# Fitting a minibinder to the strands and loops of a DUF4183 protein

How does a small helical protein hold on to a surface that is part oily and part polar? This site on a DUF4183 domain-containing protein from Paenibacillus sets valine, leucine and isoleucine beside serine, asparagine and exposed backbone. Covering hydrocarbon is generally favorable, but a polar group stripped of its water needs a new hydrogen-bond partner.

The target sequence is: MPEINVLPTTLRYFYVLMSEVNLDDPFVISAGQFTDDDGNQAFQSIMVGPNSSSTVYINGMIQEGRIYTITSEALTLYSPGDVLLAGTPILLEVLYLTVQVVA

The starting minibinder, 66 residues long, is: SQYFNSKGTILALLKEAYELADSKEELKEYTKMFFDYVEENSSMFSPSDKEWKEIGEFADKLIEEK

Computed backbone of the complex, before any changes:
Amino acid sequence: MPEINVLPTTLRYFYVLMSEVNLDDPFVISAGQFTDDDGNQAFQSIMVGPNSSSTVYINGMIQEGRIYTITSEALTLYSPGDVLLAGTPILLEVLYLTVQVVA
Amino acid sequence: SQYFNSKGTILALLKEAYELADSKEELKEYTKMFFDYVEENSSMFSPSDKEWKEIGEFADKLIEEK
């Protein structure tokens, strides 16, 4: 008798700021600017949807959802009064659910 | 904030079941198994009665399309 499971899968999108960024204005990181675990620019889009949950880390610190928005095209940061330094690592982690049928 | 919600997540996963099924009969079977899974995992999924009706209507549409 077949079984059905709902499985989580994780994707990690890495970006390192090359210069200081003032978040008084929206700062946009396009999907293609992110790298994978091997440092390759291997993404054409960001996984978004009702079957996904996203988390943003800046300098290893989880960020409140109010300071960012995510589309399939980009991550946008907007946090007036904040400045990010060159070399600041940004991690976008997406957990998404898939269906698996096991015979 | 990109948090899961019961109806949206269930509908997205039904679309995946549609893609996995090779026939109407297989999709009917997968849909039943998936709905059983959702009911057995009420800590993760808690659609209301109205949402269940809407989910069922969507599943019927997918089966018709298959």
């Amino acid at each position: 008798m077949p079984e059905i499971n709902v499985l989580p899968t994780t994707l990690r999108y890495f970006y390192v700021l090359m210069s200081e960024v003032n978040l008084d204005d929206p700062f946009v990181i396009s999907a293609g600017q992110f790298t994978d675990d091997d440092g390759n620019q291997a993404f054409q889009s960001i996984m978004v949807g009702p079957n996904s949950s996203s988390t943003v880390y800046i300098n290893g610190m989880i960020q409140e959802g109010r300071i960012y928005t995510i589309t399939s095209e980009a991550l946008t940061l907007y946090s007036p009064g904040d400045v990010l330094l060159a070399g600041t690592p940004i991690l976008l982690e997406v957990l998404y659910l898939t269906v698996q049928v096991v015979a | 904030s990109q948090y899961f919600n019961s109806k949206g997540t269930i509908l997205a996963l039904l679309k995946e079941a549609y893609e996995l099924a090779d026939s109407k009969e297989e999709l009917k079977e997968y849909t039943k198994m998936f709905f059983d899974y959702v009911e057995e995992n009420s800590s993760m999924f808690s659609p209301s009665d109205k949402e269940w009706k809407e989910i069922g209507e969507f599943a019927d549409k997918l089966i018709e399309e298959k």

Every structure and binding effect described here is computed, and none is measured. Each candidate is made from the best design so far, called the template, and compared with it. Target residues are always identified as such; all others belong to the binder.

## The helices and the loop leading into them

We begin with Gln2Phe and Leu13Asn together. Gln2, in the N-terminal loop, hydrogen-bonds through its backbone to target Ser53, while Leu13, in helix 1, rests against target Val6, Leu97, Thr98 and Val99. Does this candidate outperform the template?

Result: No, it is predicted to underperform. Its placement on the target is uncertain. A polar amide probably suits the largely hydrophobic surroundings of Leu13 poorly, but the effects of the two mutations cannot be separated.

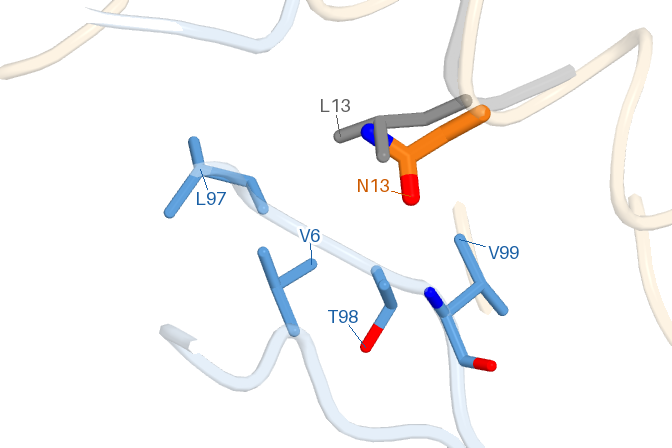
Leu13Asn is laid onto the earlier design's pose, with the old side chain in gray, the new one in orange, and target Val6, Leu97, Thr98 and Val99 in blue. The close-ups each come from a single predicted structure, whose polar contacts are dashed; the discussion ignores those that don't recur across predictions.

Ala12, in helix 1, touches target Asn51. Does Ala12Leu make the binder hold more tightly or more loosely?

Result: More loosely, by prediction. No dependable bound arrangement emerges. One reading is that a bulky hydrocarbon crowds the target's asparagine while offering its amide no partner.

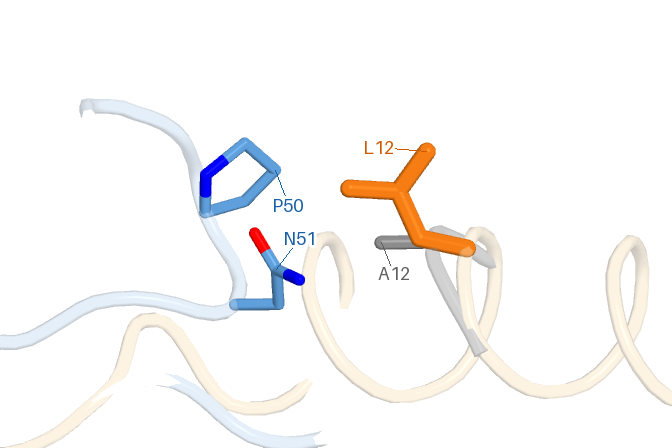
Ala12Leu is shown beside target Pro50 and Asn51.

Leu13Ile puts an isomer in place of the leucine that meets target Val6, Leu97, Thr98 and Val99. Would this candidate be preferred over the template?

Result: No, the template is expected to bind better. The candidate cannot be placed reliably. Isoleucine is similarly oily but branches nearer the backbone, which suggests that shape matters here.

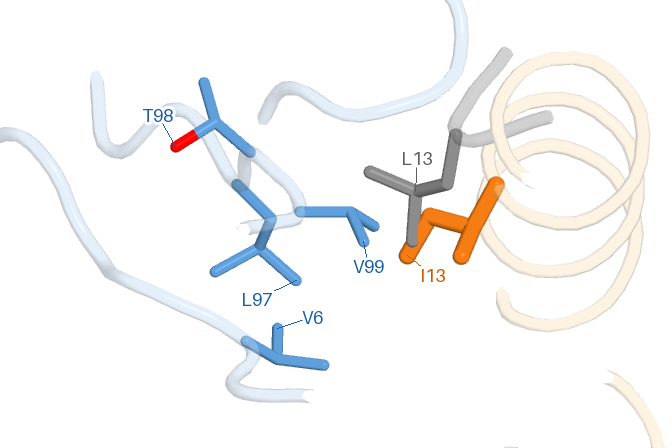
Leu13Ile is shown with target Val6, Leu97, Thr98 and Val99.

In helix 2, Phe34 leans on target Ile4. Does Phe34Val outperform the template?

Result: No, they are predicted to perform alike, and the template stays. Valine only grazes target Ile4. Leu13 and Glu16 lose target Thr98, Leu20 replaces Tyr30 against target Val101, and Glu26 and Glu29 reach target Met1. These gains and losses may cancel.

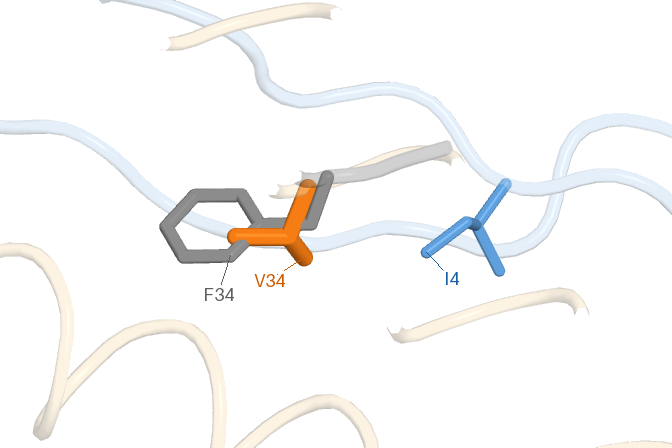
Phe34Val is shown near target Ile4, with the old binder laid onto the new pose.

Ala12His places an imidazole ring where a methyl group touches target Asn51. Is binding tighter or looser?

Result: Tighter, as computed, and this candidate becomes the template. Histidine both lies against target Asn51 and hydrogen-bonds to it, which may explain why it helps where leucine does not. The N-terminal loop also shifts: Ser1 gains hydrogen bonds to target Thr55 and Gln63, and the Gln2 backbone trades target Ser53 for target Tyr68. Leu13 loses its packing against target Val6, as does Glu16 against target Val99.

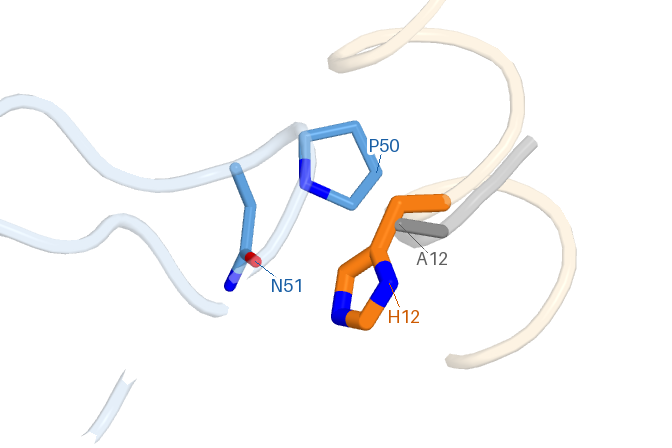
Ala12His is shown beside target Pro50 and Asn51.

Tyr37, in helix 2, sits against target Val6. Would Tyr37Trp be preferred for engaging the target?

Result: Yes, it is predicted to bind far better, and Trp37 joins His12 in the template. Tryptophan meets the same valine, and Glu16 regains its packing against target Val99. The broader ring may bury more hydrophobic surface, though the contacts alone do not explain so large a gain.

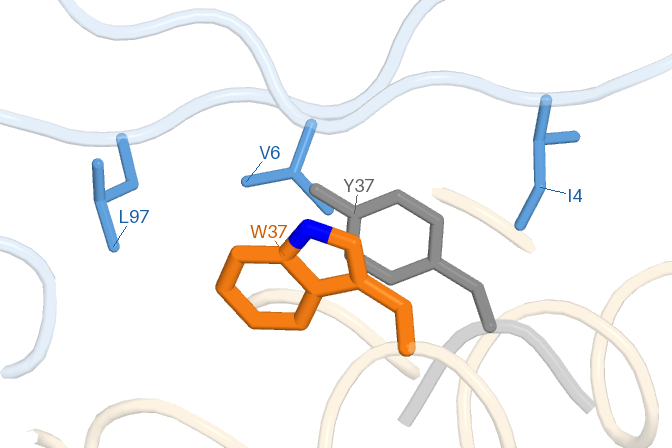
Tyr37Trp is shown with target Ile4, Val6 and Leu97.

## The N-terminal loop and the start of helix 1

Tyr3, in the loop, only brushes target Ser52 and Ser53. Does Tyr3Asn outperform the template?

Result: No, their modelled binding is alike, so Tyr3 stays. Asparagine is just as peripheral, which probably explains the tolerance. Ser1 loses its hydrogen bond to target Thr55 at no evident cost.

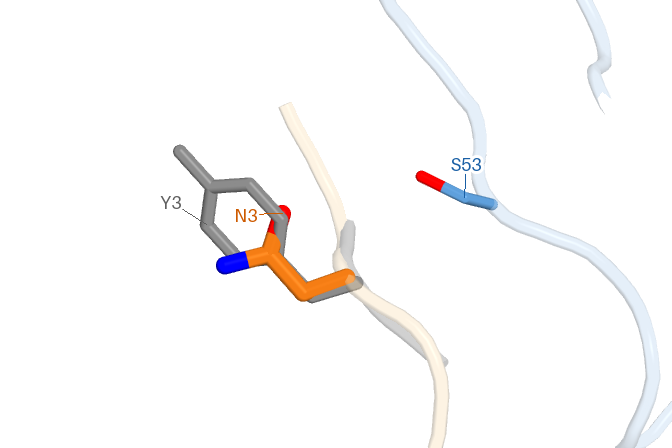
Tyr3Asn is shown near target Ser53.

Now take Gln2Asn with Gly8Glu. Gln2 pairs backbone to backbone with target Ser54, and it lies against target Gly65 and Tyr68 while hydrogen-bonding to their backbones. Gly8, in helix 1, scarcely reaches target Pro50. Does this candidate bind more tightly or more loosely?

Result: Neither; it is expected to bind about as well, and is not carried forward. Asn2 keeps the pairing with target Ser54 and the packing against target Tyr68, while Glu8 stays marginal. The other hydrogen bonds of position 2 disappear, as do those of Ser1, so the surviving contacts may be the more important ones.

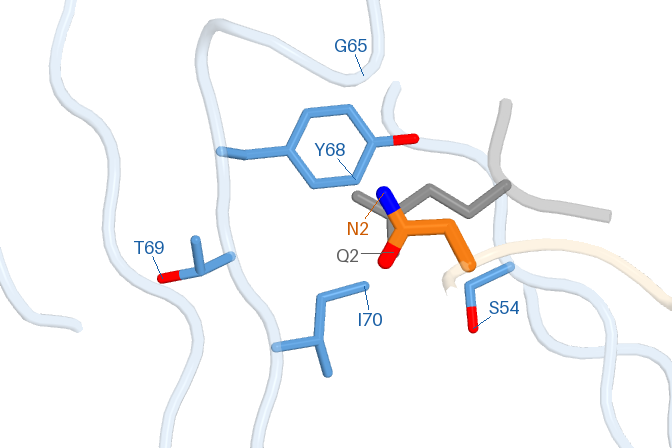
Gln2Asn is shown with target Ser54, Gly65 and Tyr68.

His12 touches target Pro50 and Asn51 and hydrogen-bonds to the latter. Would His12Asn be preferred over the template?

Result: No, the template is predicted to bind far better. Asn12 touches only target Pro50. Thr9 also loses contact with target Asn51, although Glu16 gains a hydrogen bond there. Polarity alone seems insufficient: compared with alanine, leucine and asparagine, histidine may best combine reach with hydrogen bonding.

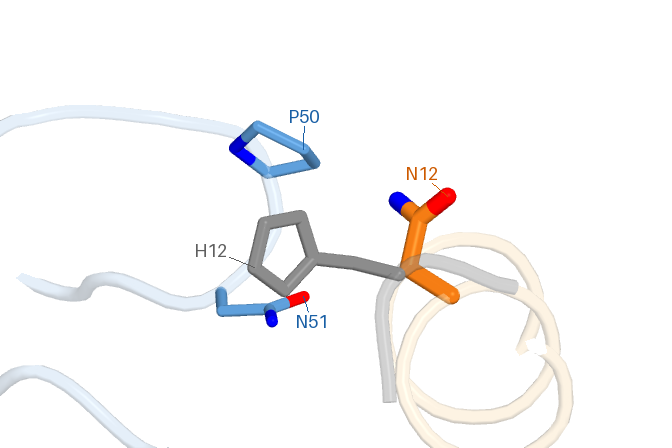
His12Asn is shown beside target Pro50 and Asn51.

## Helix 2 and the polar side of the interface

Tyr30, in helix 2, lies across target Pro2, Ile4 and Val101. Does Tyr30Met outperform the template?

Result: No, it is computed to underperform by a wide margin. Methionine keeps target Pro2 and Ile4 but misses target Val101, and Leu20 loses target Gln100. New contacts from Ser1 to target Tyr68 and from Glu26 to target Pro2 do not make up the difference. A rigid ring may span this patch better than a flexible chain.

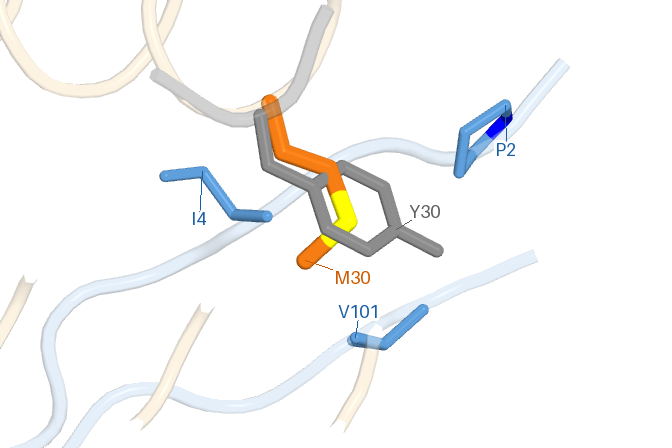
Tyr30Met is shown with target Pro2, Ile4 and Val101.

Gln2His changes the loop residue that hydrogen-bonds with target Ser54, Gly65 and Tyr68. Does the hold tighten or loosen?

Result: It loosens in the prediction. Histidine keeps most of glutamine's contacts, but its own backbone no longer bonds to target Tyr68, and Ser1 lets go of target Thr55, Gln63 and Gly65. The candidate carrying Asn2 tolerates these same losses, so the contacts leave this outcome unexplained.

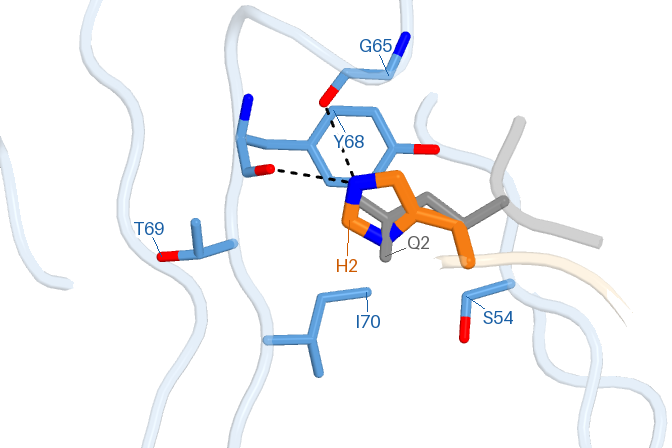
Gln2His is shown with target Ser54, Gly65 and Tyr68.

Thr9, in helix 1, hydrogen-bonds to the backbone of target Pro50 and touches target Asn51. Would Thr9Asn be the preferred partner for the target?

Result: No, predicted binding is far better with the template. The candidate has no trustworthy bound structure to inspect. Hydrogen bonds depend on distance and angle, and the longer amide plausibly cannot stand in for threonine's hydroxyl.

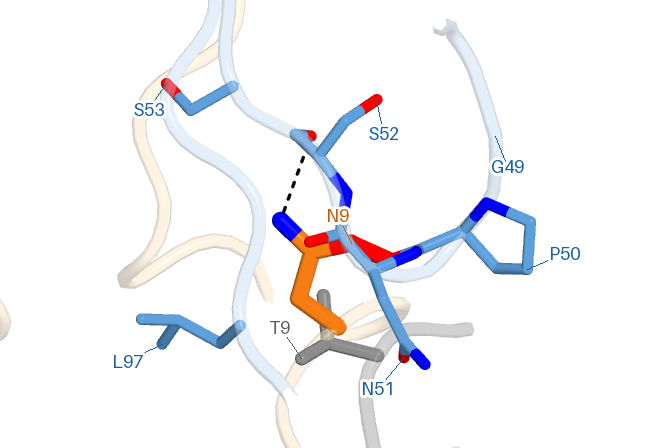
Thr9Asn is shown with target Gly49 through Ser53 and target Leu97.

Consider Ser1Glu with Glu29Phe. Ser1 hydrogen-bonds to target Thr55 and pairs with the backbones of target Gln63 and Gly65, while Glu29, in helix 2, hardly meets target Met1. Does this candidate outperform the template?

Result: No, it is predicted to fall far short. Phe29 settles against target Met1, but Glu1 only skims the surface, and Gln2 loses its packing against target Gly65 and its hydrogen bonds to target Tyr68. A longer, charged residue may dislodge the loop, although either mutation could be responsible.

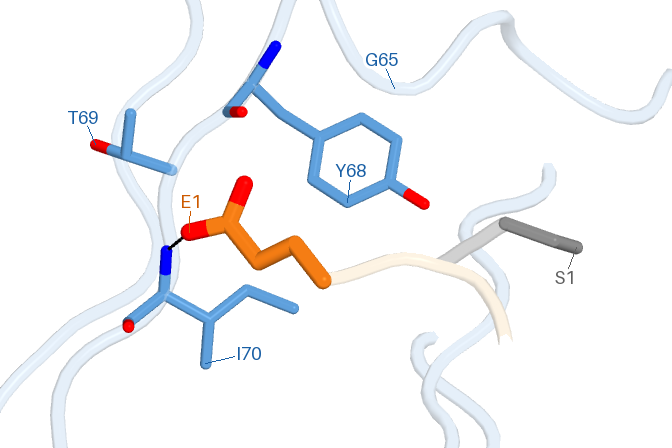
Ser1Glu is shown near target Gly65, Tyr68, Thr69 and Ile70, with the old binder laid onto the new pose.

Another candidate combines Gln2Ile and Glu16Gln. Gln2 engages target Ser54, Gly65 and Tyr68. Glu16, in helix 1, rests on target Thr98 and Val99 and hydrogen-bonds to the latter's backbone. Is binding tighter or looser?

Result: Far looser, as modelled. Gln16 keeps its hold on target Val99 but loses target Thr98. Ile2 gives up glutamine's contacts for target Leu95, and the hydrogen bonds of Ser1 vanish. The displaced loop is a likely cause, but the lost charge at position 16 may also matter.

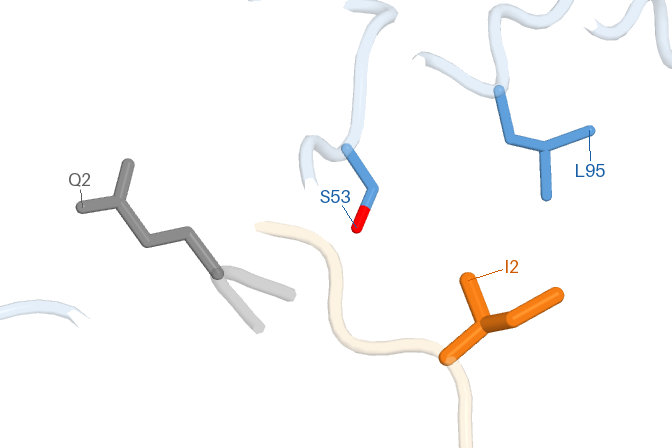
Gln2Ile is shown near target Ser53 and Leu95, with the old binder laid onto the new pose.

## Along the target's strands and neighboring loops

Gly8Leu comes paired with Met33Ile. Gly8 lies just within reach of target Pro50, and Met33, in helix 2, presses on target Glu3 and Ile4. Would this candidate be preferred over the template?

Result: Yes, it is predicted to bind better, and both mutations enter the template. Leu8 remains peripheral, and Ile33 keeps methionine's partners. Tyr30 gains target Glu3 but loses target Val101, Thr9 loses target Asn51, and Glu16 loses target Thr98. These contacts offer no clear explanation. Replacing glycine may steady helix 1, or isoleucine may fit more snugly, but neither mutation is tested alone.

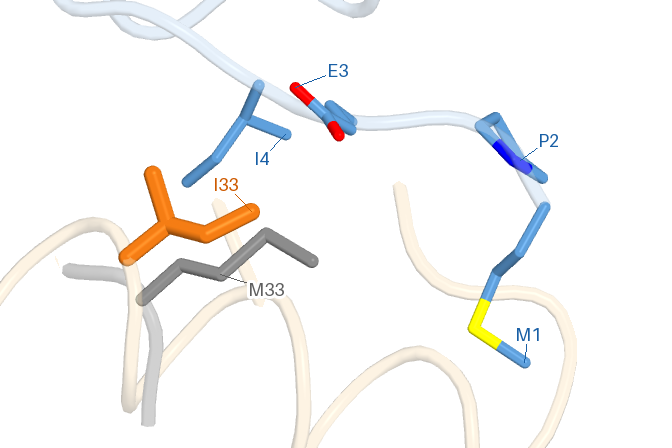
Met33Ile is shown with target Met1, Pro2, Glu3 and Ile4.

Phe4, in the N-terminal loop, nestles among target Asn51, Ser52, Ser53, Leu95 and Leu97. Does Phe4Ile outperform the template?

Result: No, its computed binding is far weaker, and how it would sit on the target is unclear. A smaller, branched side chain probably cannot cover both the polar stretch and the leucines as the flat ring does.

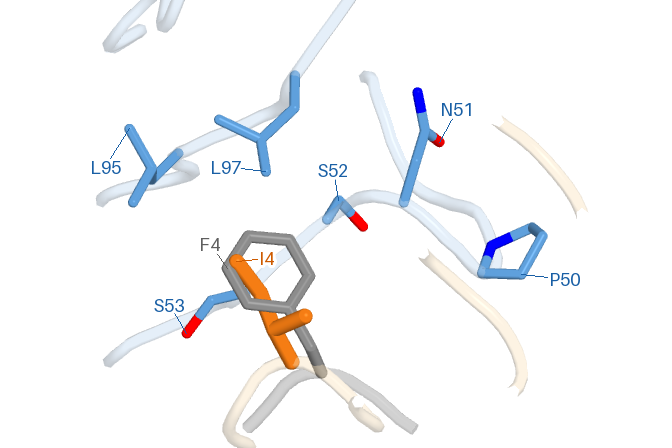
Phe4Ile is shown with target Pro50 through Ser53 and target Leu95 and Leu97.

What about Ser1Lys with Glu16His? Ser1 hydrogen-bonds to target Thr55, Gln63 and Gly65, while Glu16 touches target Val99 and bonds to its backbone. Does this candidate hold more tightly or more loosely?

Result: Far more loosely, by prediction. Its bound position is too uncertain to assign contacts. Lysine may unsettle the loop, histidine may miss the bond to the target's strand, or both.

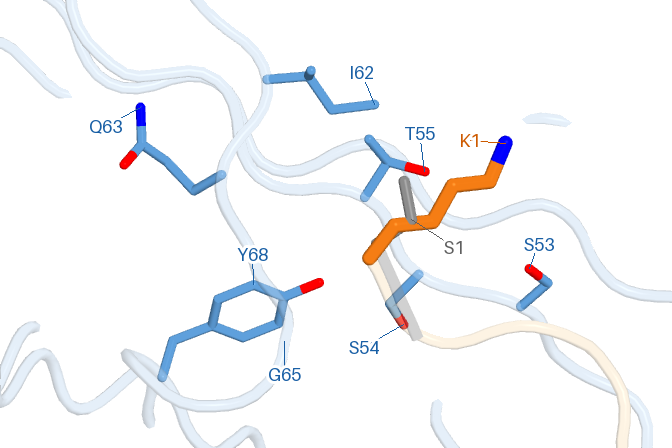
Ser1Lys is shown with target Ser54, Thr55, Gln63, Gly65 and Tyr68.

## The whole interface

The best design in the series carries Gly8Leu, Ala12His, Met33Ile and Tyr37Trp. It is predicted to bind far better than the start, and its interface is modelled with confidence.

Its sequence is: SQYFNSKLTILHLLKEAYELADSKEELKEYTKIFFDWVEENSSMFSPSDKEWKEIGEFADKLIEEK

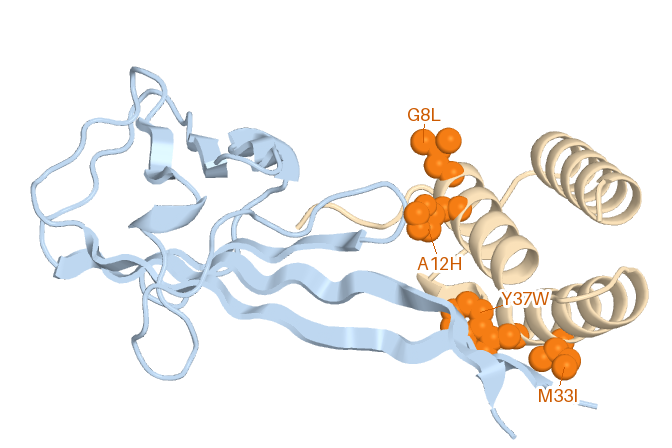
The whole complex shows the target in pale blue and the binder in pale orange, with side chains that differ from the start as orange spheres.

So what does this target want from a binder? On its hydrophobic surface, the predictions favor broad rings: Phe4 against target Leu95 and Leu97, Tyr30 over target Pro2 and Ile4, and Trp37 on target Val6. They also favor leucine at position 13, against target Leu97 through Val99. Leu8 and Ile33 are supported only as a pair, while positions 3 and 34 tolerate the smaller residues tried.

On the polar side, they favor histidine at position 12 beside target Asn51, and threonine at position 9 bonding to the backbone of target Pro50. They also favor keeping Ser1 and an amide at position 2, whose backbone pairs with target Ser54, along with Glu16 at target Val99, although much of that evidence comes from paired mutations.

The predictions argue against giving up the rings at positions 4 and 30 and against leucine or asparagine at position 12. More tentatively, they disfavor long charged residues at position 1 and hydrophobic ones at position 2. They also warn against trusting chemical resemblance alone, since even Leu13Ile and Thr9Asn weaken modelled binding.